The nanobody was modelled against a patch of a PsbP C-terminal domain-containing protein from rosids, where a helix lies beside a β-strand. The helix presented acidic side chains, a methionine, a tyrosine and a lysine, and the strand was largely hydrophobic apart from an aspartate. All structures and changes in binding described here were computed from predicted interfaces, and none was measured.

Target sequence: MALAHDSAFKDRYLQLQSVRVRFIPTEKNDIREVGPMDEVVYDLVKHKFAAPNQVATIYDMKERVEDGRSYYTFEYGLRTPIYATTSFATVAVGNNRYYTLIVGANERRWRKVKKQLQVVADSLKILEI

Starting nanobody sequence: QVQLQESGGGLVQPGGSLRLSCAASGRTDDLLLMGWFRQAPGKGREFVASIKKFTSSTDYTDSVKGRFTISRDNAKNTMYLQMNNLKPEDTATYYCARALFSRGALIPERYDHWGQGTQVTVSS

This is the structural model for those sequences.
């Protein structure tokens, strides 16, 4: 799995159940400069990804290093009284941008797609442009 | 809220062993870092050992390395401290504690939930 420009990234993931890709400018060079994995993931899930009416749960997190660049990949759930979703997310920094990939599904489909979505999140790779 | 309860303390002879348990109940999905501290009379709380939930990474104070082993069973929400080759200087009240983050894990002030403690006495 390779990440390139935003348009190429969306083309690679168009067949997934739900895929969200975002990037914003940054002066940082690596995700480790944002903070240690446990703090970064906790803040993202509990304070950024969860809406005020959603209960967030972190199920797993791990770090990988590819070509000198760190990636934080995590699994989390969001729940309201009427629905629940589970997602994998990967965050990384490269090319002066902070990248966020989120792939997820509702609870009825999660068991069917979990392994495929995990491969997608684990395969994210930022290519230098 | 999370509730922490220690057990397994007691009186033991030098060279003996004890296994402490820390059972967590209530809201346990945020137990990212768990630790053991100990306090002898008239002294402050001293870091003993810690364990991270997701990496199982451990850390120990120098005086217990090779003698104590921290572990956790995430399915039971329970942390353990296996204490072998106990010495009189290990005598203390042992506390389990939780912190949200691993930064500053040696510092008692970084832990926001504490058990009530269990007494370990090592004497001949």
């Amino acid at each position: 799995m390779a990440l390139a420009h935003d348009s190429a990234f969306k083309d690679r993931y168009l067949q997934l159940q739900s895929v969200r890709v975002r990037f914003i400018p940054t002066e940082k060079n690596d995700i480790r400069e944002v903070g240690p994995m446990d703090e970064v993931v906790y803040d993202l899930v509990k304070h950024k990804f969860a809406a005020p009416n959603q209960v967030a749960t972190i199920y797993d997190m791990k770090e990988r290093v590819e070509d000198g660049r760190s990636y934080y990949t995590f699994e989390y759930g969001l729940r309201t009284p009427i629905y629940a979703t589970t997602s994998f997310a990967t965050v990384a920094v490269g090319n002066n941008r902070y990248y966020t990939l989120i792939v997820g599904a509702n609870e009825r489909r999660w068991r069917k797609v979990k392994k495929q979505l995990q491969v997608v999140a684990d395969s994210l790779k930022i290519l230098e442009i | 809220q999370v509730q922490l309860q220690e057990s397994g303390g007691g009186l033991v002879q030098p060279g003996g062993s004890l296994r402490l348990s820390c059972a967590a109940s209530g809201r346990t999905d945020d137990l990212l870092l768990m630790g053991w501290f100990r306090q002898a009379p008239g002294k402050g709380r001293e870091f003993v050992a810690s364990i991270k939930k997701f990496t199982s990474s451990t850390d120990y104070t120098d005086s217990v390395k090779g003698r104590f082993t921290i572990s956790r069973d995430n399915a039971k929400n329970t942390m353990y401290l296996q204490m072998n080759n106990l010495k009189p200087e290990d005598t203390a009240t042992y506390y389990c504690a939780r912190a949200l983050f691993s930064r500053g894990a040696l510092i008692p002030e970084r832990y926001d939930h504490w058990g009530q403690g269990t007494q370990v006495t090592v004497s001949s």

Residues were numbered sequentially along each chain, without an antibody numbering scheme. In the starting model, binder CDR1 placed D30 and R27 near target K46 and L32 against target Y42. F54 in CDR2 lay along the target strand, while L100, F101, S102 and R103 in CDR3 met the helix. Each design was made from the working design, the best obtained up to that point, and compared with it.

The first design, L32F+S56D, was predicted to bind better than the starting nanobody. L32 in CDR1 had rested on target Y42 alone, whereas F32 reached both Y42 on the helix and I58 on the strand. The larger, flat ring plausibly helped to fill the space between the two. Position 56 in CDR2 made no lasting contact as either serine or aspartate. The contacts thus pointed to F32, but the swaps were not tested separately and neither could be given the credit. Both entered the working design.

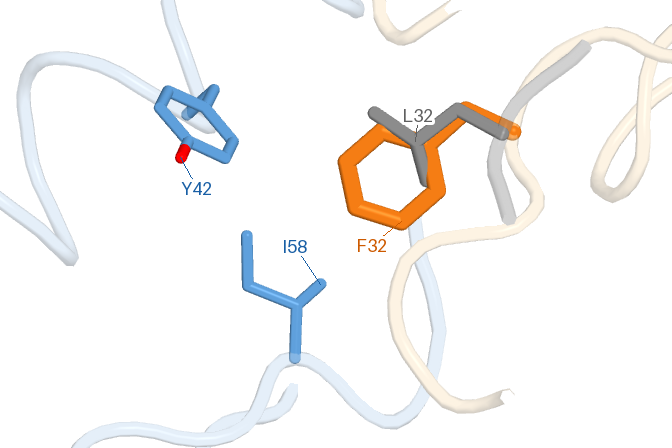
Binder swap L32F beside target Y42 and I58, with the old side chain in gray, the new one in orange and target residues in blue. These views use one predicted model apiece and draw its polar contacts as dashes; some don't hold up in repeat predictions, and the text doesn't count them.

S102K, in CDR3, was expected to reduce affinity greatly. S102 had hydrogen-bonded to target D38, including through the backbone, and the lysine variant could not be placed on the target with confidence. A positive charge might seem suited to an acidic helix, but such hydrogen bonds need a close, precise approach, which a long side chain probably obstructed. Serine was retained.

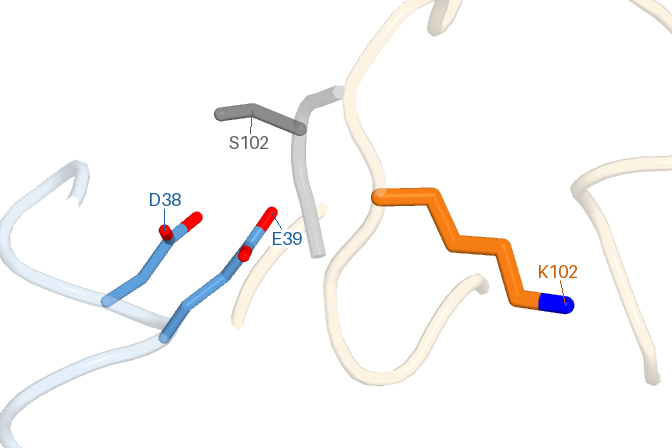
Binder swap S102K near target D38 and E39, with the variant overlaid on the earlier design's pose.

With D30S, the modelled interaction became weaker. D30 in CDR1 had formed a salt bridge with target K46, while S30 had no persistent partner. Serine is shorter and uncharged, so the loss of the ion pair was the likely cause. The working design kept D30.

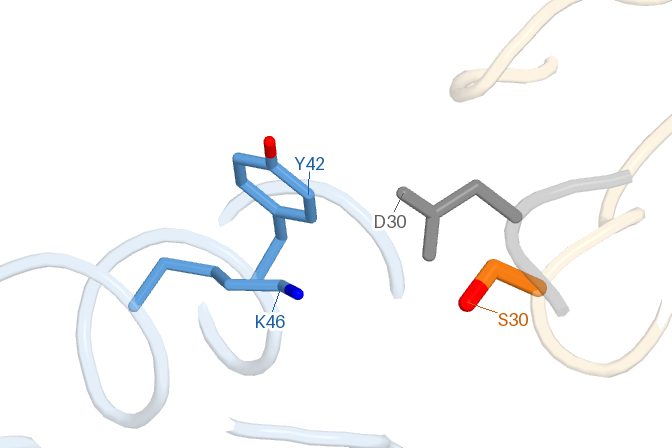
Binder swap D30S with target Y42 and K46.

L100V was predicted to be strongly deleterious. L100 in CDR3 had packed against target Y42, and no reliable binding arrangement emerged with valine. Although both residues are hydrophobic, valine is a carbon shorter and branches next to the backbone. It may have fallen short of the tyrosine ring or altered the shape of the loop. Leucine stayed.

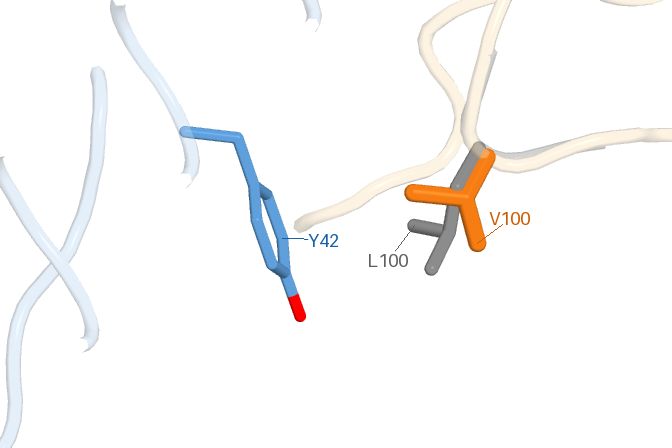
Binder swap L100V next to target Y42.

The CDR2 swap F54V was predicted to bind far worse. In the working design, F54 lay across target Y59, D60 and M61, whereas the position of the valine variant on the target was uncertain. A phenyl ring can cover several consecutive strand residues, and valine presumably offered too little surface to do so. The swap was discarded.

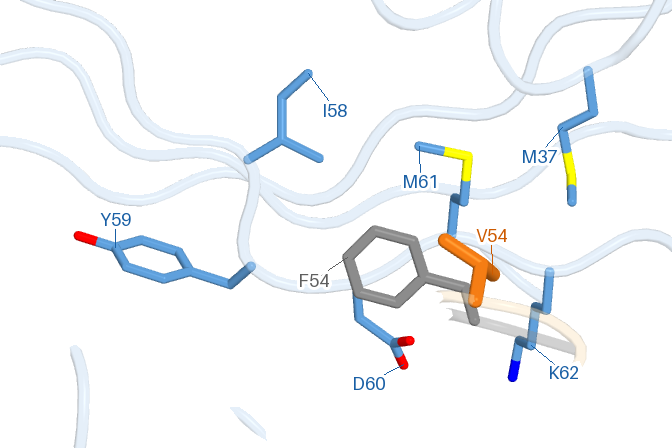
Binder swap F54V, superimposed on the earlier design's pose, with target M37 and strand residues I58 to M61.

F54R, at the same position, was also expected to reduce affinity sharply. Arginine has ample length and could in principle pair with target D60, yet the packing on Y59, D60 and M61 gave way to a model with no dependable pose. Together with the valine result, this suggested that the site favored a broad nonpolar face, for which neither a small hydrophobe nor a long charged chain could substitute. F54 remained.

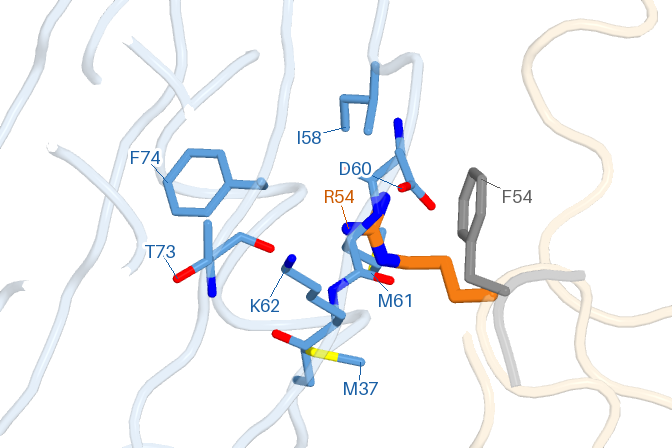
Binder swap F54R, laid onto the earlier design's pose, among target residues including I58, D60 and M61.

T55Q, one residue further along CDR2, was predicted to be beneficial. T55 had only grazed target M37, while Q55 packed against it. The longer glutamine side chain probably brought its methylene groups within reach of the methionine without introducing a charge. Q55 joined F32 and D56 in the working design.

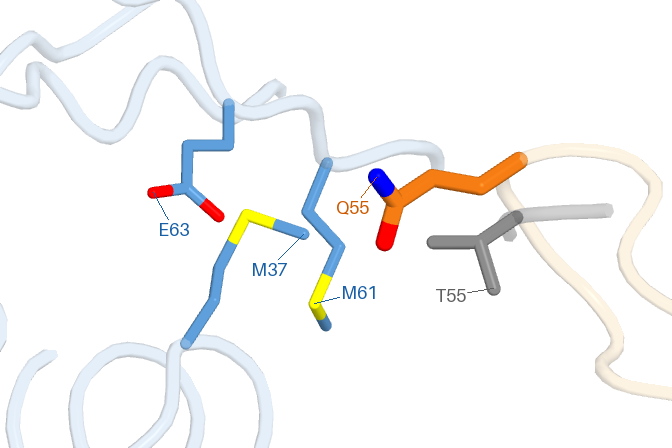
Binder swap T55Q with target M37, M61 and E63.

F101Y, in CDR3, made the modelled interaction much weaker. F101 had sat against target D38, E39 and Y42, and Y101 kept E39 and Y42 but no longer packed on D38. The only chemical difference was a hydroxyl group, which suggested a closely fitted site with little room at the tip of the ring, or a cost for burying a polar group there. Phenylalanine was kept.

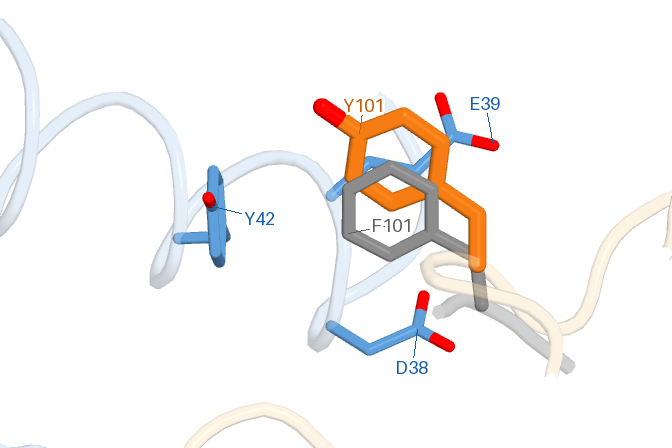
Binder swap F101Y against target D38, E39 and Y42.

The R103S design was predicted to bind worse. R103 in CDR3 had packed on target P36, in the loop preceding the helix, and formed a salt bridge with E39. S103 still hydrogen-bonded to E39, but lacked both the charge and the contact with the proline. A neutral hydrogen bond apparently did not make up for what the long, basic side chain had supplied, and the swap was dropped.

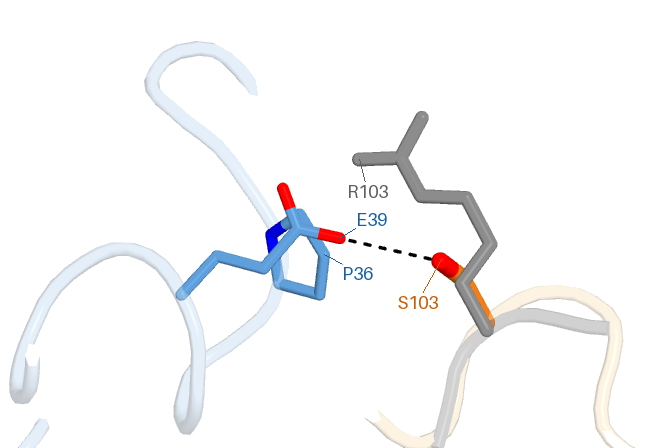
Binder swap R103S near target P36 and E39.

A105G was expected to enhance affinity. This CDR3 position had no stable contact with the target before or after the swap, and the differences appeared in CDR1 instead: binder D30 gained packing on target Y42, and binder F32 on target D38 and M61. Glycine permits backbone conformations that alanine disfavors, so CDR3 may have relaxed and let the nanobody settle more closely, although the contacts did not establish a mechanism. G105 was carried forward in the working design.

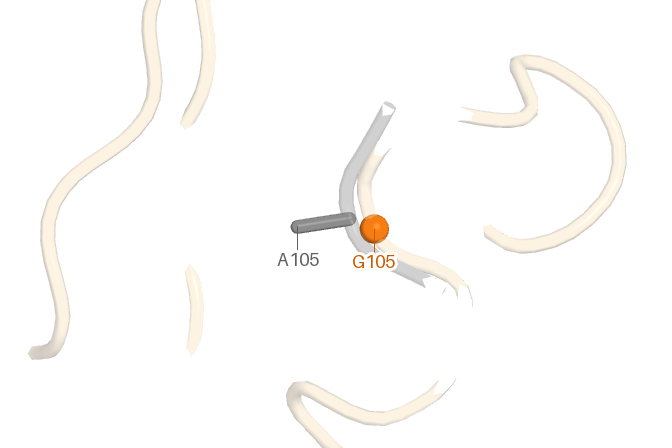
Binder swap A105G, with no target residue near enough to be drawn.

The charge-preserving swap D30E was predicted to be deleterious. Like D30, E30 packed on target Y42 and formed a salt bridge with K46, and it added a hydrogen bond to Y42. Elsewhere, however, binder F32 lost its packing on target D38. The extra methylene may have nudged CDR1 out of place. Given the earlier serine result, the position seemed to need both a negative charge and the short reach of aspartate, which was retained.

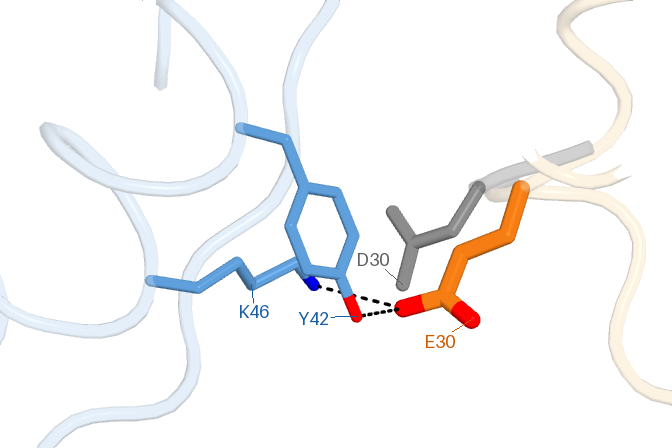
Binder swap D30E beside target Y42 and K46.

F32N was expected to reduce affinity. F32 had by then been packing on target D38, Y42 and M61, whereas N32 held no consistent contact, and binder D30 also lost its packing on Y42. The small, polar amide was probably unable to span the gap between helix and strand. This supported a role for a large hydrophobic residue here, and F32 stayed in the working design.

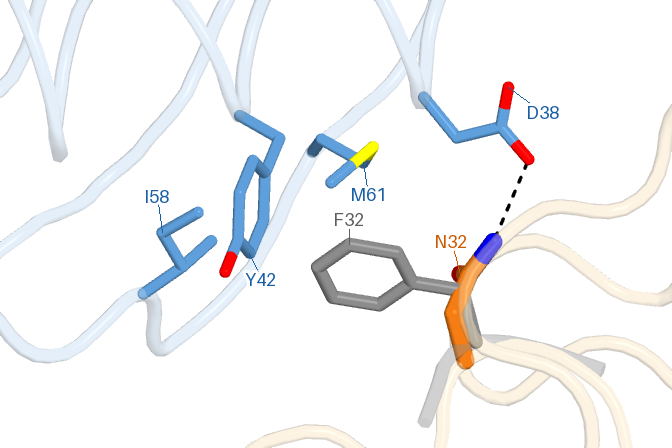
Binder swap F32N with target D38, Y42, I58 and M61.

The double swap Q55L+S102H was predicted to bind far worse. Q55 had packed on target M37 and S102 had hydrogen-bonded to target D38, but the variant yielded no trustworthy pose in which to examine either site. Histidine, like lysine before it, may have been too bulky for position 102. The effect of leucine at position 55 could not be separated from this, and neither swap was adopted.

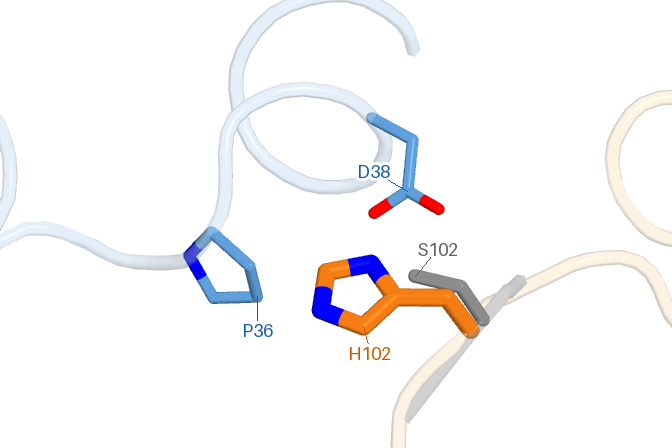
Binder swap S102H near target P36 and D38, shown on the earlier design's pose.

With D30L+R103E, the modelled interaction weakened greatly. The swaps removed the salt bridges from binder D30 to target K46 and from binder R103 to target E39, along with the packing of R103 on P36. The nanobody adopted a different pose, in which L30 lay against target D38, Y42, I58 and M61 and E103 had no regular partner. Repulsion between E103 and the acidic helix may have contributed, although the two swaps could not be weighed individually. The new packing around L30 evidently did not compensate, and both were rejected.

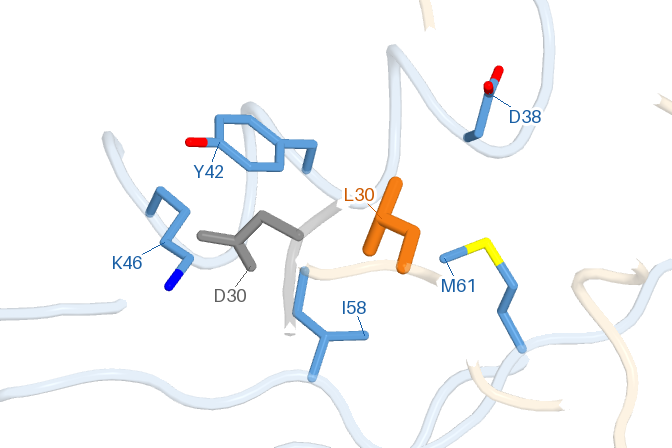
Binder swap D30L with target D38, Y42, K46, I58 and M61.

F101Y was tried again, now in the working design containing G105, and was predicted to be strongly deleterious. F101 had packed on target D38, E39 and Y42, and this time the tyrosine variant could not be positioned reliably at all. Any added freedom in CDR3 had apparently not made room for the hydroxyl, so F101 was left in place.

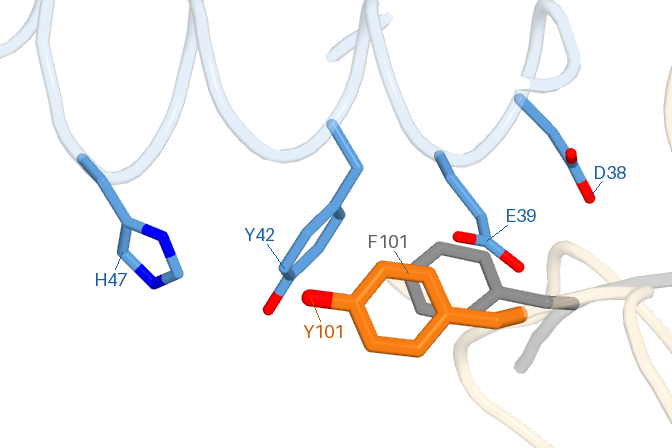
Binder swap F101Y with target D38, E39, Y42 and H47.

F101L was expected to lower affinity substantially. L101 touched the same target residues as the phenylalanine, D38, E39 and Y42, but CDR1 lost much of its hold. Binder D30 gave up both its salt bridge with target K46 and its packing on Y42, and binder F32 parted from target D38. With tyrosine also disfavored, the exact shape of the phenyl ring seemed to set how the nanobody sat on the helix. The swap was not kept.

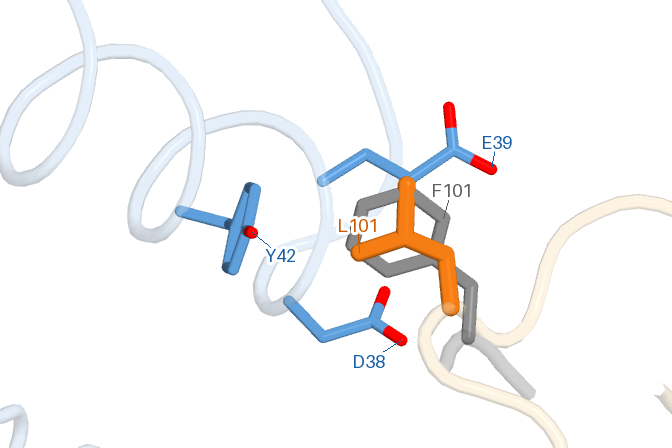
Binder swap F101L against target D38, E39 and Y42.

The D30W design was predicted to bind much worse. D30 had packed on target Y42 and paired with K46, and the tryptophan variant had no well-defined placement. An indole could in principle interact with either residue, but it removed the negative charge and added considerable bulk where even glutamate had been disfavored. D30 was again retained.

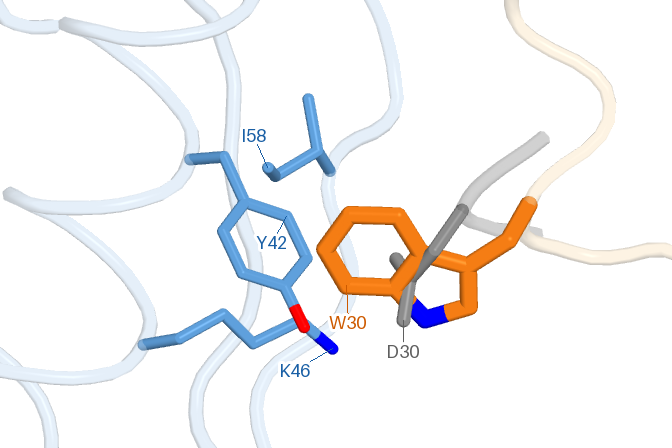
Binder swap D30W, overlaid on the earlier design's pose, with target Y42, K46 and I58.

Q55R was predicted to be highly deleterious. In place of the packing of Q55 on target M37, R55 formed a salt bridge with target D60, hydrogen-bonded to the backbone of M61 and packed on K62. Meanwhile, binder F32 lost contact with target D38. The new polar contacts looked favorable on their own, but they may have been worth less than the packing they displaced, especially with a positive charge brought next to K62. Glutamine was kept.

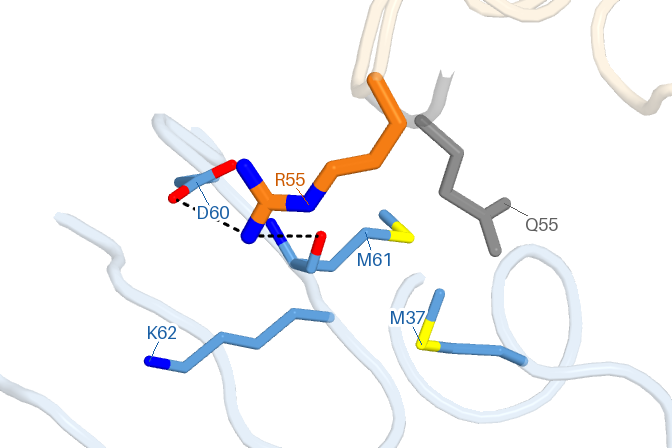
Binder swap Q55R with target M37, D60, M61 and K62.

The best design overall was therefore L32F+T55Q+S56D+A105G. It was predicted to bind far better than the starting nanobody, although its interface was modelled with only moderate confidence.

Final nanobody sequence: QVQLQESGGGLVQPGGSLRLSCAASGRTDDLFLMGWFRQAPGKGREFVASIKKFQDSTDYTDSVKGRFTISRDNAKNTMYLQMNNLKPEDTATYYCARALFSRGGLIPERYDHWGQGTQVTVSS

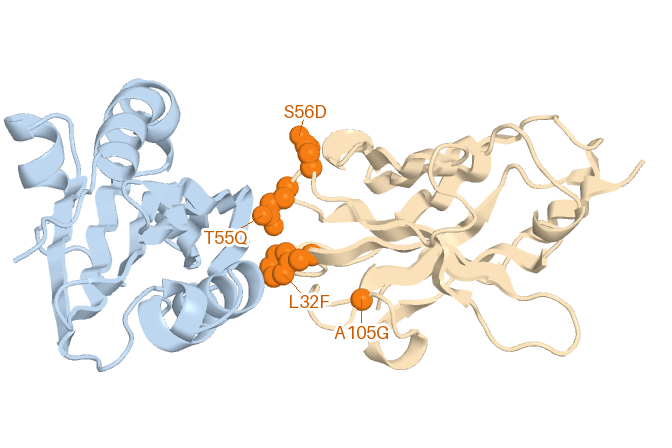
The whole final complex, with the target in pale blue, the binder in pale orange and side chains that differ from the start as orange spheres.

Taken together, the predictions favored a binder that surrounded target Y42 with hydrophobic side chains and bridged from the helix to the strand. This meant leucine at binder position 100, phenylalanine at 101 against target D38, E39 and Y42, and phenylalanine at 32 reaching toward M61. On the strand side, they favored phenylalanine at 54 across target I58 to M61 and a neutral glutamine at 55 against M37. The preferred polar anchors were a short acid at 30 for target K46, a small hydrogen-bonding serine at 102 for D38, and arginine at 103 for E39 and P36. Glycine was preferred over alanine at 105, away from the interface, while the contribution of D56 remained unresolved.

The predictions argued against shrinking the hydrophobic anchors, adding a hydroxyl at 101, enlarging 30 or 102, removing the charge at 30 or 103, and placing arginine at 54 or 55. Even conservative swaps were poorly tolerated along the helix, and a new hydrogen bond or salt bridge brought no predicted gain when it came at the cost of packing elsewhere.